The target is Mediator of RNA polymerase II transcription subunit 11, from Eremothecium.

Target sequence: MPQPDSVKARLAALDRIDDELCAVLQHAQATIGALAELKRGHAALQPQLEQHVRDYYRTLEHSTVALRNEIRELDAAVGTQLLPVNIGKRAVGQDQEKLSEQLAQMDKYVGSM

Starting binder: GEEEIDEIIDLLVSWLEDRIPELLKSVPGADAAEARRALEDAIELMKRKFRKVLPSASDPTVRAFGRYVELKAALREKSS

Modelled complex:
Amino acid sequence: MPQPDSVKARLAALDRIDDELCAVLQHAQATIGALAELKRGHAALQPQLEQHVRDYYRTLEHSTVALRNEIRELDAAVGTQLLPVNIGKRAVGQDQEKLSEQLAQMDKYVGSM
Amino acid sequence: GEEEIDEIIDLLVSWLEDRIPELLKSVPGADAAEARRALEDAIELMKRKFRKVLPSASDPTVRAFGRYVELKAALREKSS
């Protein structure tokens, strides 16, 4: 695929991860809110508290795994070109050109918006 | 190394902190201080999780990741 599609896919993945991390914060906020209501005697909110806690941990785990995978994929794409078994300085230079092209494409997308 | 992953974690924490004002808009003023503390505590817990599970990354990878974060932030500003 052309490199512009790869940049779009990476940005989309990071947007989804950002949204999921924000959702973790929303679940934490809802958990504390439900706990405060339970302390005020609103016992009917116990199932909602439990659901918010489950949602917090589930979403945190999912988003963290997705983030770990994105970092691993990015590092593998760059690091594979930087770390052959008998590496010399030339391998680093080759990877730098590819990385610079990706960064230039990222700047182009931002400028066209 | 480990220093490079801390840079990524700092960027992620900055993402989350930037969202706190938006999240607080729906919170009644009487509850805002408690809600802010809860969000800050949640971010701290997430930061510890990130340190335990995120992989080390090379310097070029940290730079690439940071550039993607900058592009996301710029796109968000243009849409607001």

Every structure and verdict here comes from computation, not from measured binding.

## Candidate 1

What do L16F, A42L and F50A do to the starting binder? It is predicted to bind far worse. Originally, binder L16 and F50 share target L21, while A42 only grazes the target. Removing the F50 ring may leave a hollow, or the larger residues may crowd the interface, but no reliable pose emerges to tell us.

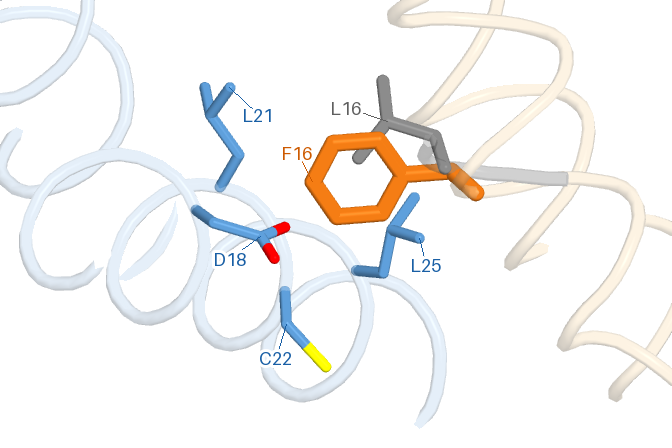
L16F overlaid on the earlier pose, with the old side chain gray, the new one orange and target D18, L21, C22 and L25 blue. In every panel, a dashed line is a polar contact in that particular model; the discussion ignores those that don't recur across predictions.

## Candidate 2

How does A64R, on the binder's third helix, fare? The calculation disfavors it. Alanine rests against target L74, whereas arginine only brushes target L74 and V78. A long, charged side chain probably suits this greasy patch poorly.

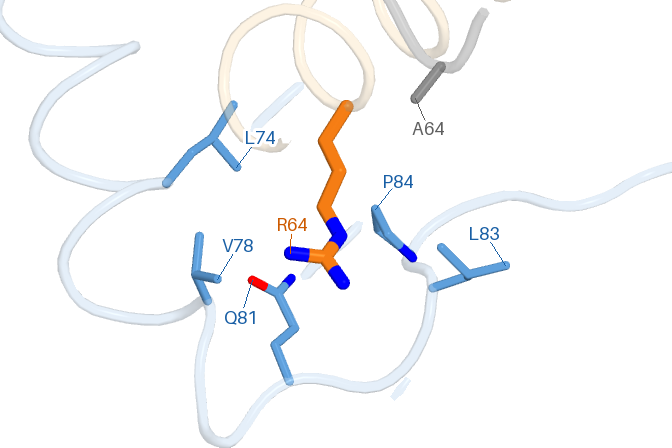
A64R near target L74 and V78, with the old binder overlaid on the new pose.

## Candidate 3

What about L12D, R19I and L23A on the first helix? Binding becomes far less likely by the model, which cannot place the binder convincingly. Binder L12 and L23 originally cover target L67 and L25 respectively, and binder R19 pairs with target D18. Burying a charge, removing a salt bridge and trimming a leucine could each contribute.

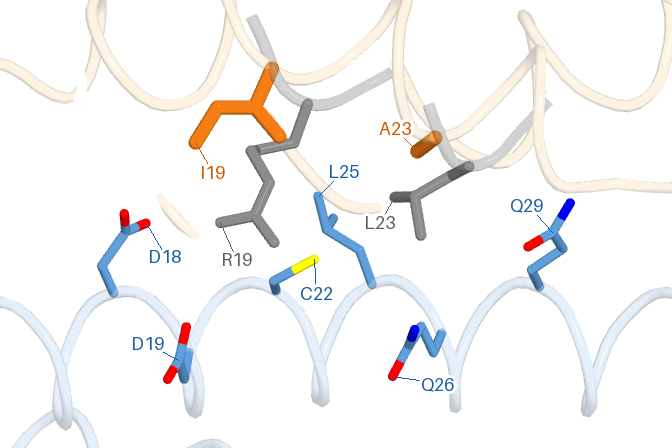
L23A and R19I overlaid on the earlier pose, near target D18, C22 and L25.

## Candidate 4

Does K72M change the picture? It is predicted to bind worse. Methionine still lies against target L14 and D15, but cannot form lysine's salt bridges to target D15 and D18. This acidic patch appears to want a positive charge.

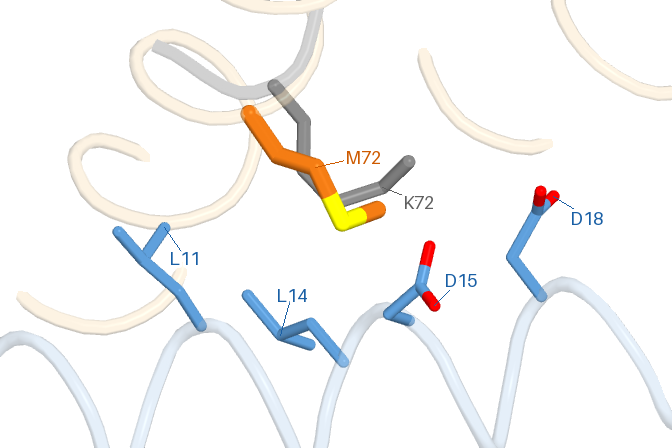
K72M beside target L14, D15 and D18.

## Candidate 5

What follows from D31S, R63T and R67Q? The trio is strongly disfavored by the calculation and yields no dependable pose. Binder D31 and R63 start at the fringe, while R67 lies across target L103 and M106 and pairs with target D107. Losing that salt bridge is a plausible cause, though untested alone.

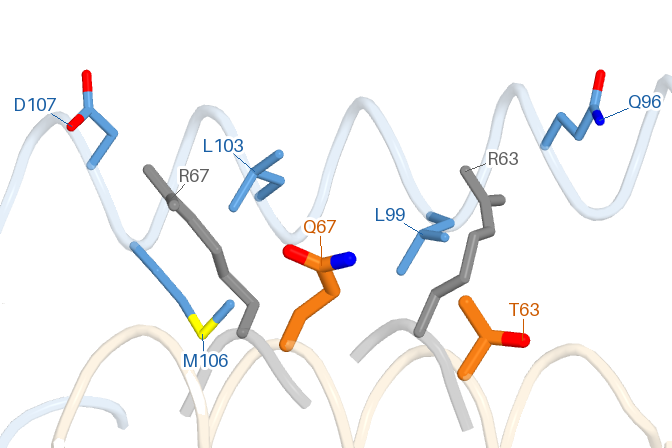
R67Q and R63T near target L99, L103, M106 and D107.

## Candidate 6

How do L23F and K72R work together? The pair is less likely to bind, by the model. Arginine preserves the salt bridges to target D15 and D18, and phenylalanine reaches beyond target L25 to C22 and Q26. However, the binder shifts and its L71 leaves target M106, so a local gain may carry a distant cost.

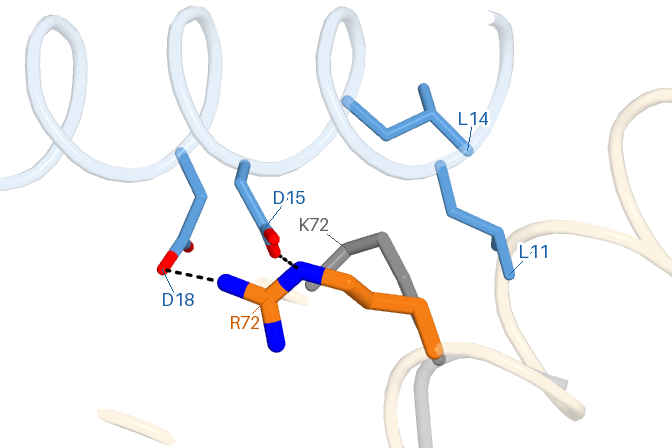
K72R near target D15 and D18, with the old binder overlaid on the new pose.

## Candidate 7

And if K72R comes with W15S? This candidate is predicted to bind far better and replaces the starting design as the running best. The tryptophan lying against target D18 and L21 becomes a serine that hydrogen-bonds to that aspartate. Binder R72 keeps the salt bridges to target D15 and D18.

Binder F50 and V69 gain contact with target I17 and L14 respectively, although binder K49 and R76 lose their salt bridges. Removing the bulky ring may let the helices settle closer, but neither mutation is tried alone, and both carry forward.

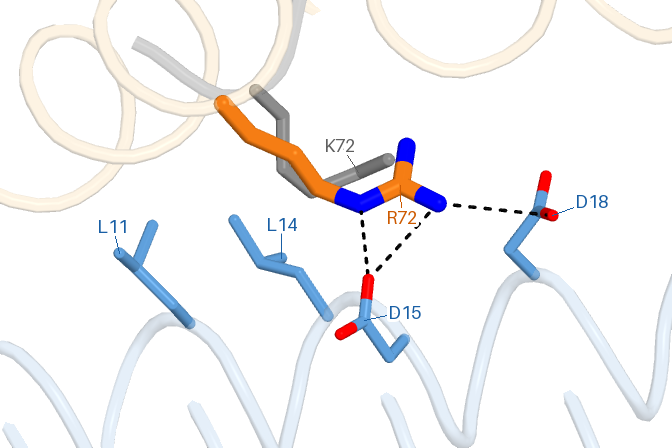
K72R beside target L14, D15 and D18.

## Candidate 8

What do M46F, A64I and K78A make of the new running best? Predicted binding worsens. Phenylalanine keeps methionine's contacts with target L21, V24 and L25 and adds L60. Isoleucine newly reaches target V78, L83 and M106, while binder position 78 contributes little either way. These contacts do not explain the decline.

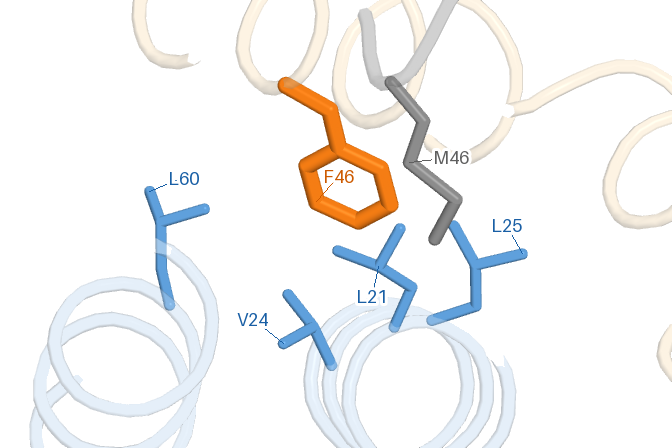
M46F among target L21, V24, L25 and L60.

## Candidate 9

Where do R67N and L71R lead? The calculation strongly disfavors them. Both original residues touch target M106, and neither replacement does. Binder R71 instead sits against target V7 and L11, nonpolar neighbors that probably accommodate its charge badly.

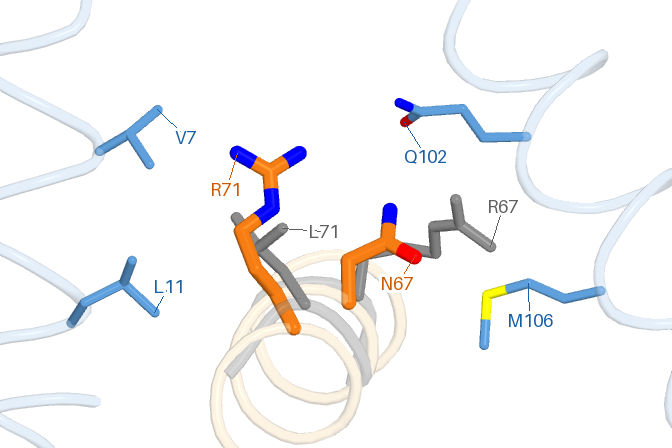
L71R and R67N near target V7, L11 and M106, with the old binder overlaid on the new pose.

## Candidate 10

What does A42T do on the second helix? It is predicted to bind better and joins the running best. Alanine simply touches target Y56. Threonine also hydrogen-bonds to it and reaches target L25, chemistry that suits a side chain bearing both a hydroxyl and a methyl. This apparently outweighs the packing lost by binder L45 and F50.

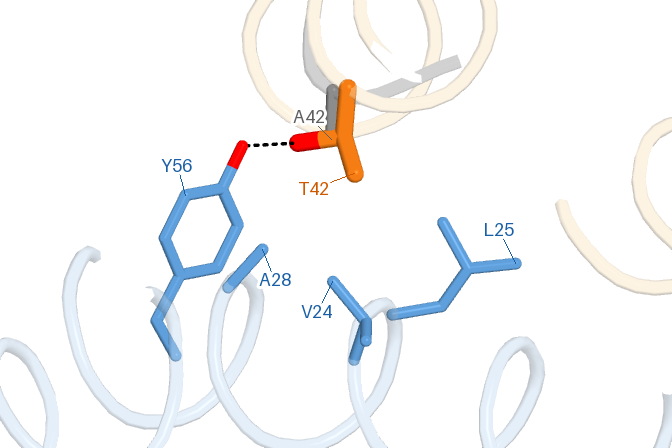
A42T beside target L25, A28 and Y56.

## Candidate 11

How about P60S and L71A? Predicted binding is about the same, and neither is kept. Binder position 60 stays peripheral, while alanine largely gives up leucine's contacts with target L11, M106, Y109 and V110. Binder Y68 now meets target L11, which may compensate.

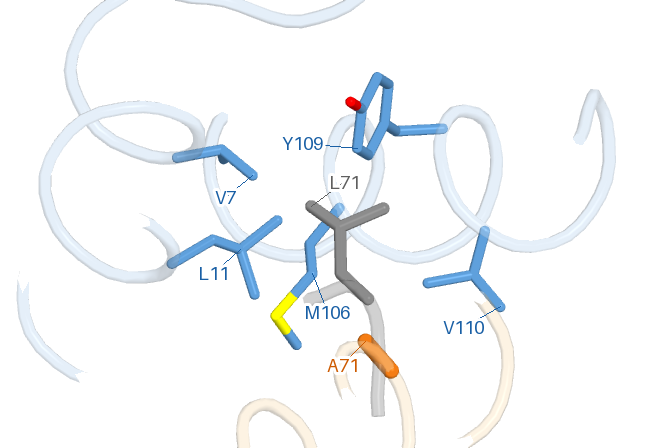
L71A near target L11, M106, Y109 and V110.

## Candidate 12

What happens with M46Y and K78F? By the model, binding is much less likely. Tyrosine keeps target L21, reaches L60 and hydrogen-bonds to S63, but abandons V24 and L25. Binder position 78 trades target M113 for L99, and binder L75 also loses that methionine. The new hydrogen bond may not repay the lost hydrophobic packing.

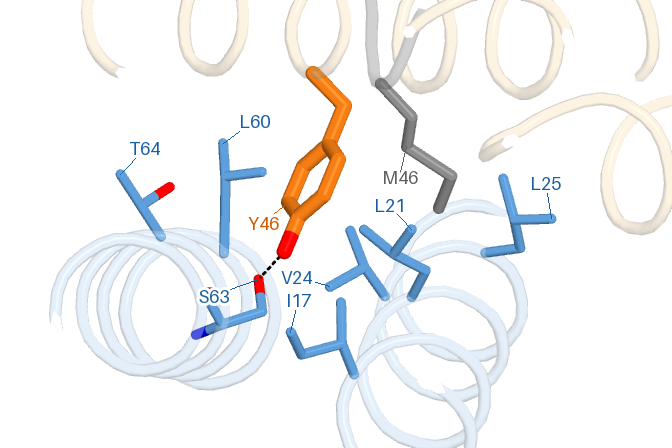
M46Y among target L21, V24, L25, L60 and S63.

## Candidate 13

What is the effect of L23I and F65Q? The pair is predicted to bind far worse, with no trustworthy pose. In the running best, binder L23 meets target L25 and Q29, and binder F65 nestles among target L14, L67, E70, I71 and L74. Polar glutamine seems a poor substitute in that mostly oily pocket, though L23I may share the blame.

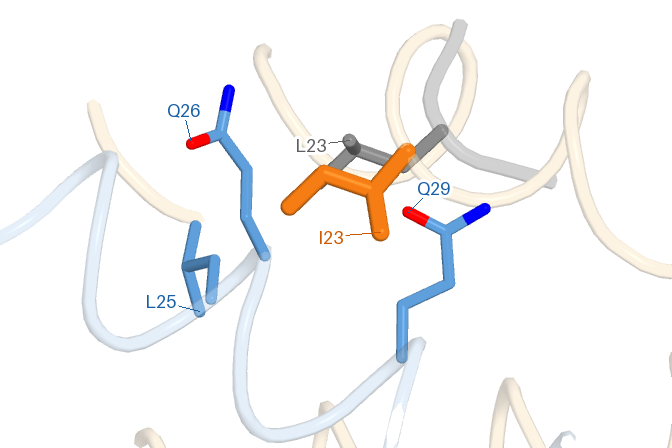
L23I overlaid on the earlier pose, near target L25, Q26 and Q29.

## Candidate 14

How do L16A, L23M and E34A compare? The calculation favors them, and all three enter the running best. Methionine retains target L25 and the backbone hydrogen bond to target Q29, while spreading over target Q26 and Q29. Binder A16 keeps target L21 but releases C22 and L25, and E34A removes a salt bridge to target K39. Methionine's flexible reach may offset those losses, but no single mutation can be credited.

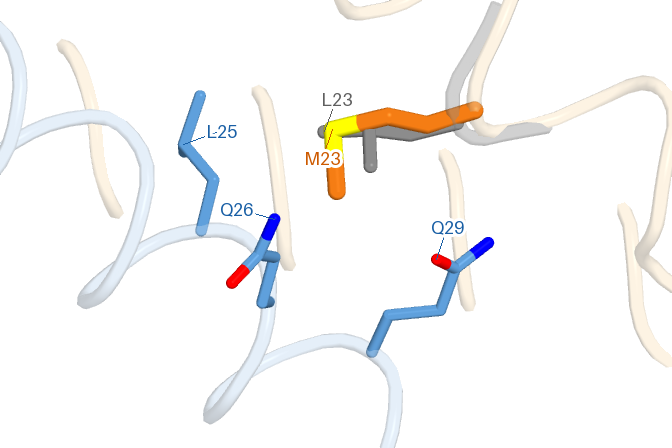
L23M beside target L25, Q26 and Q29.

## Candidate 15

What comes of L24K, P60N and L75I? They are heavily disfavored by the calculation. Lysine finds no lasting partner, asparagine hydrogen-bonds to the backbone of target Q81, and isoleucine loses leucine's hold on target Y109 and M113. The binder moves and its S15 parts from target D18, suggesting that the new contacts displace more useful ones.

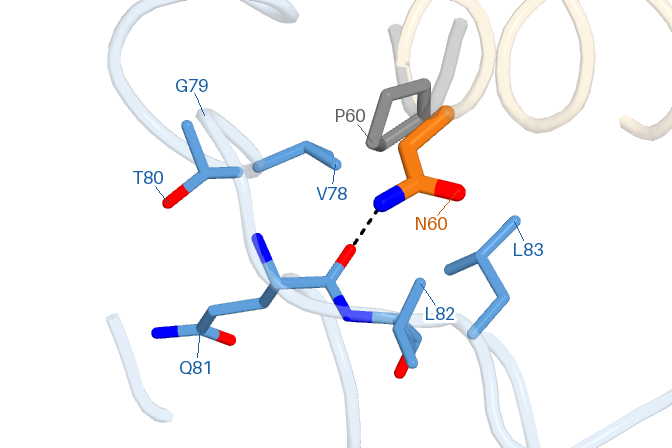
P60N near target Q81 and L82, with the old binder overlaid on the new pose.

## Candidate 16

How does the binder respond to R19K, R63E and Y68L? Predicted binding is essentially unchanged, so the running best stands. Lysine touches target C22 as arginine does, and binder position 63 remains unengaged. Leucine keeps tyrosine's contacts with target R10 and L74 while losing V7, so the ring may be dispensable.

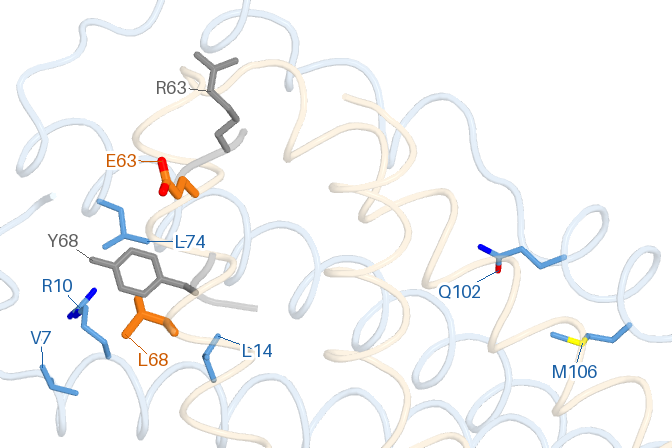
Y68L and R63E near target V7, R10 and L74.

## What this target wants

The best design overall is candidate 14, carrying W15S, L16A, L23M, E34A, A42T and K72R. It is predicted to bind far better than the start, with a confidently modelled interface.

Final binder: GEEEIDEIIDLLVSSAEDRIPEMLKSVPGADAAAARRALEDTIELMKRKFRKVLPSASDPTVRAFGRYVELRAALREKSS

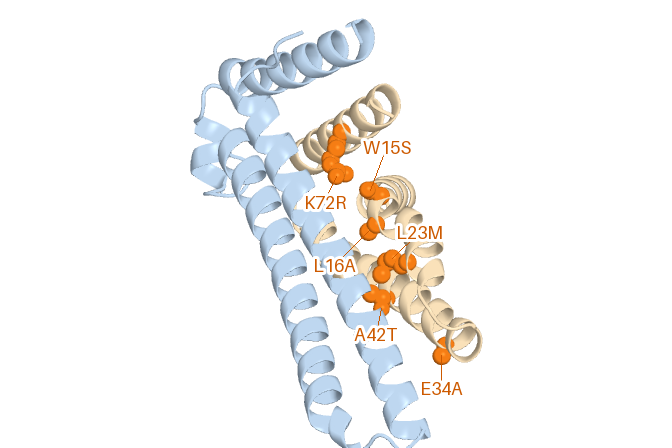
The final complex, with the target pale blue, the binder pale orange and side chains that differ from the start as orange spheres.

The predictions favor a hydrophobic core, with binder M46 against target L21, V24 and L25, and binder F50 and F65 around target L67. Candidates that put an aromatic ring at 46 or replace either phenylalanine are disfavored, though always alongside other mutations.

Around that core, they favor well-matched polar groups: a positive charge at binder 72 facing target D15 and D18, and threonine at binder 42 facing target Y56. On the first helix, the favored combinations place small residues at 15 and 16 and a flexible methionine at 23.

On the third helix, the model tolerates leucine at 68 and alanine at 71 in the combinations tried. It argues against arginine at 64 and, less certainly, against arginine at 71 or replacing R67 and L75, which cover target M106, Y109 and M113. Extra contacts alone are no guarantee, since both candidates that gain them while visibly shifting the pose are predicted to bind worse.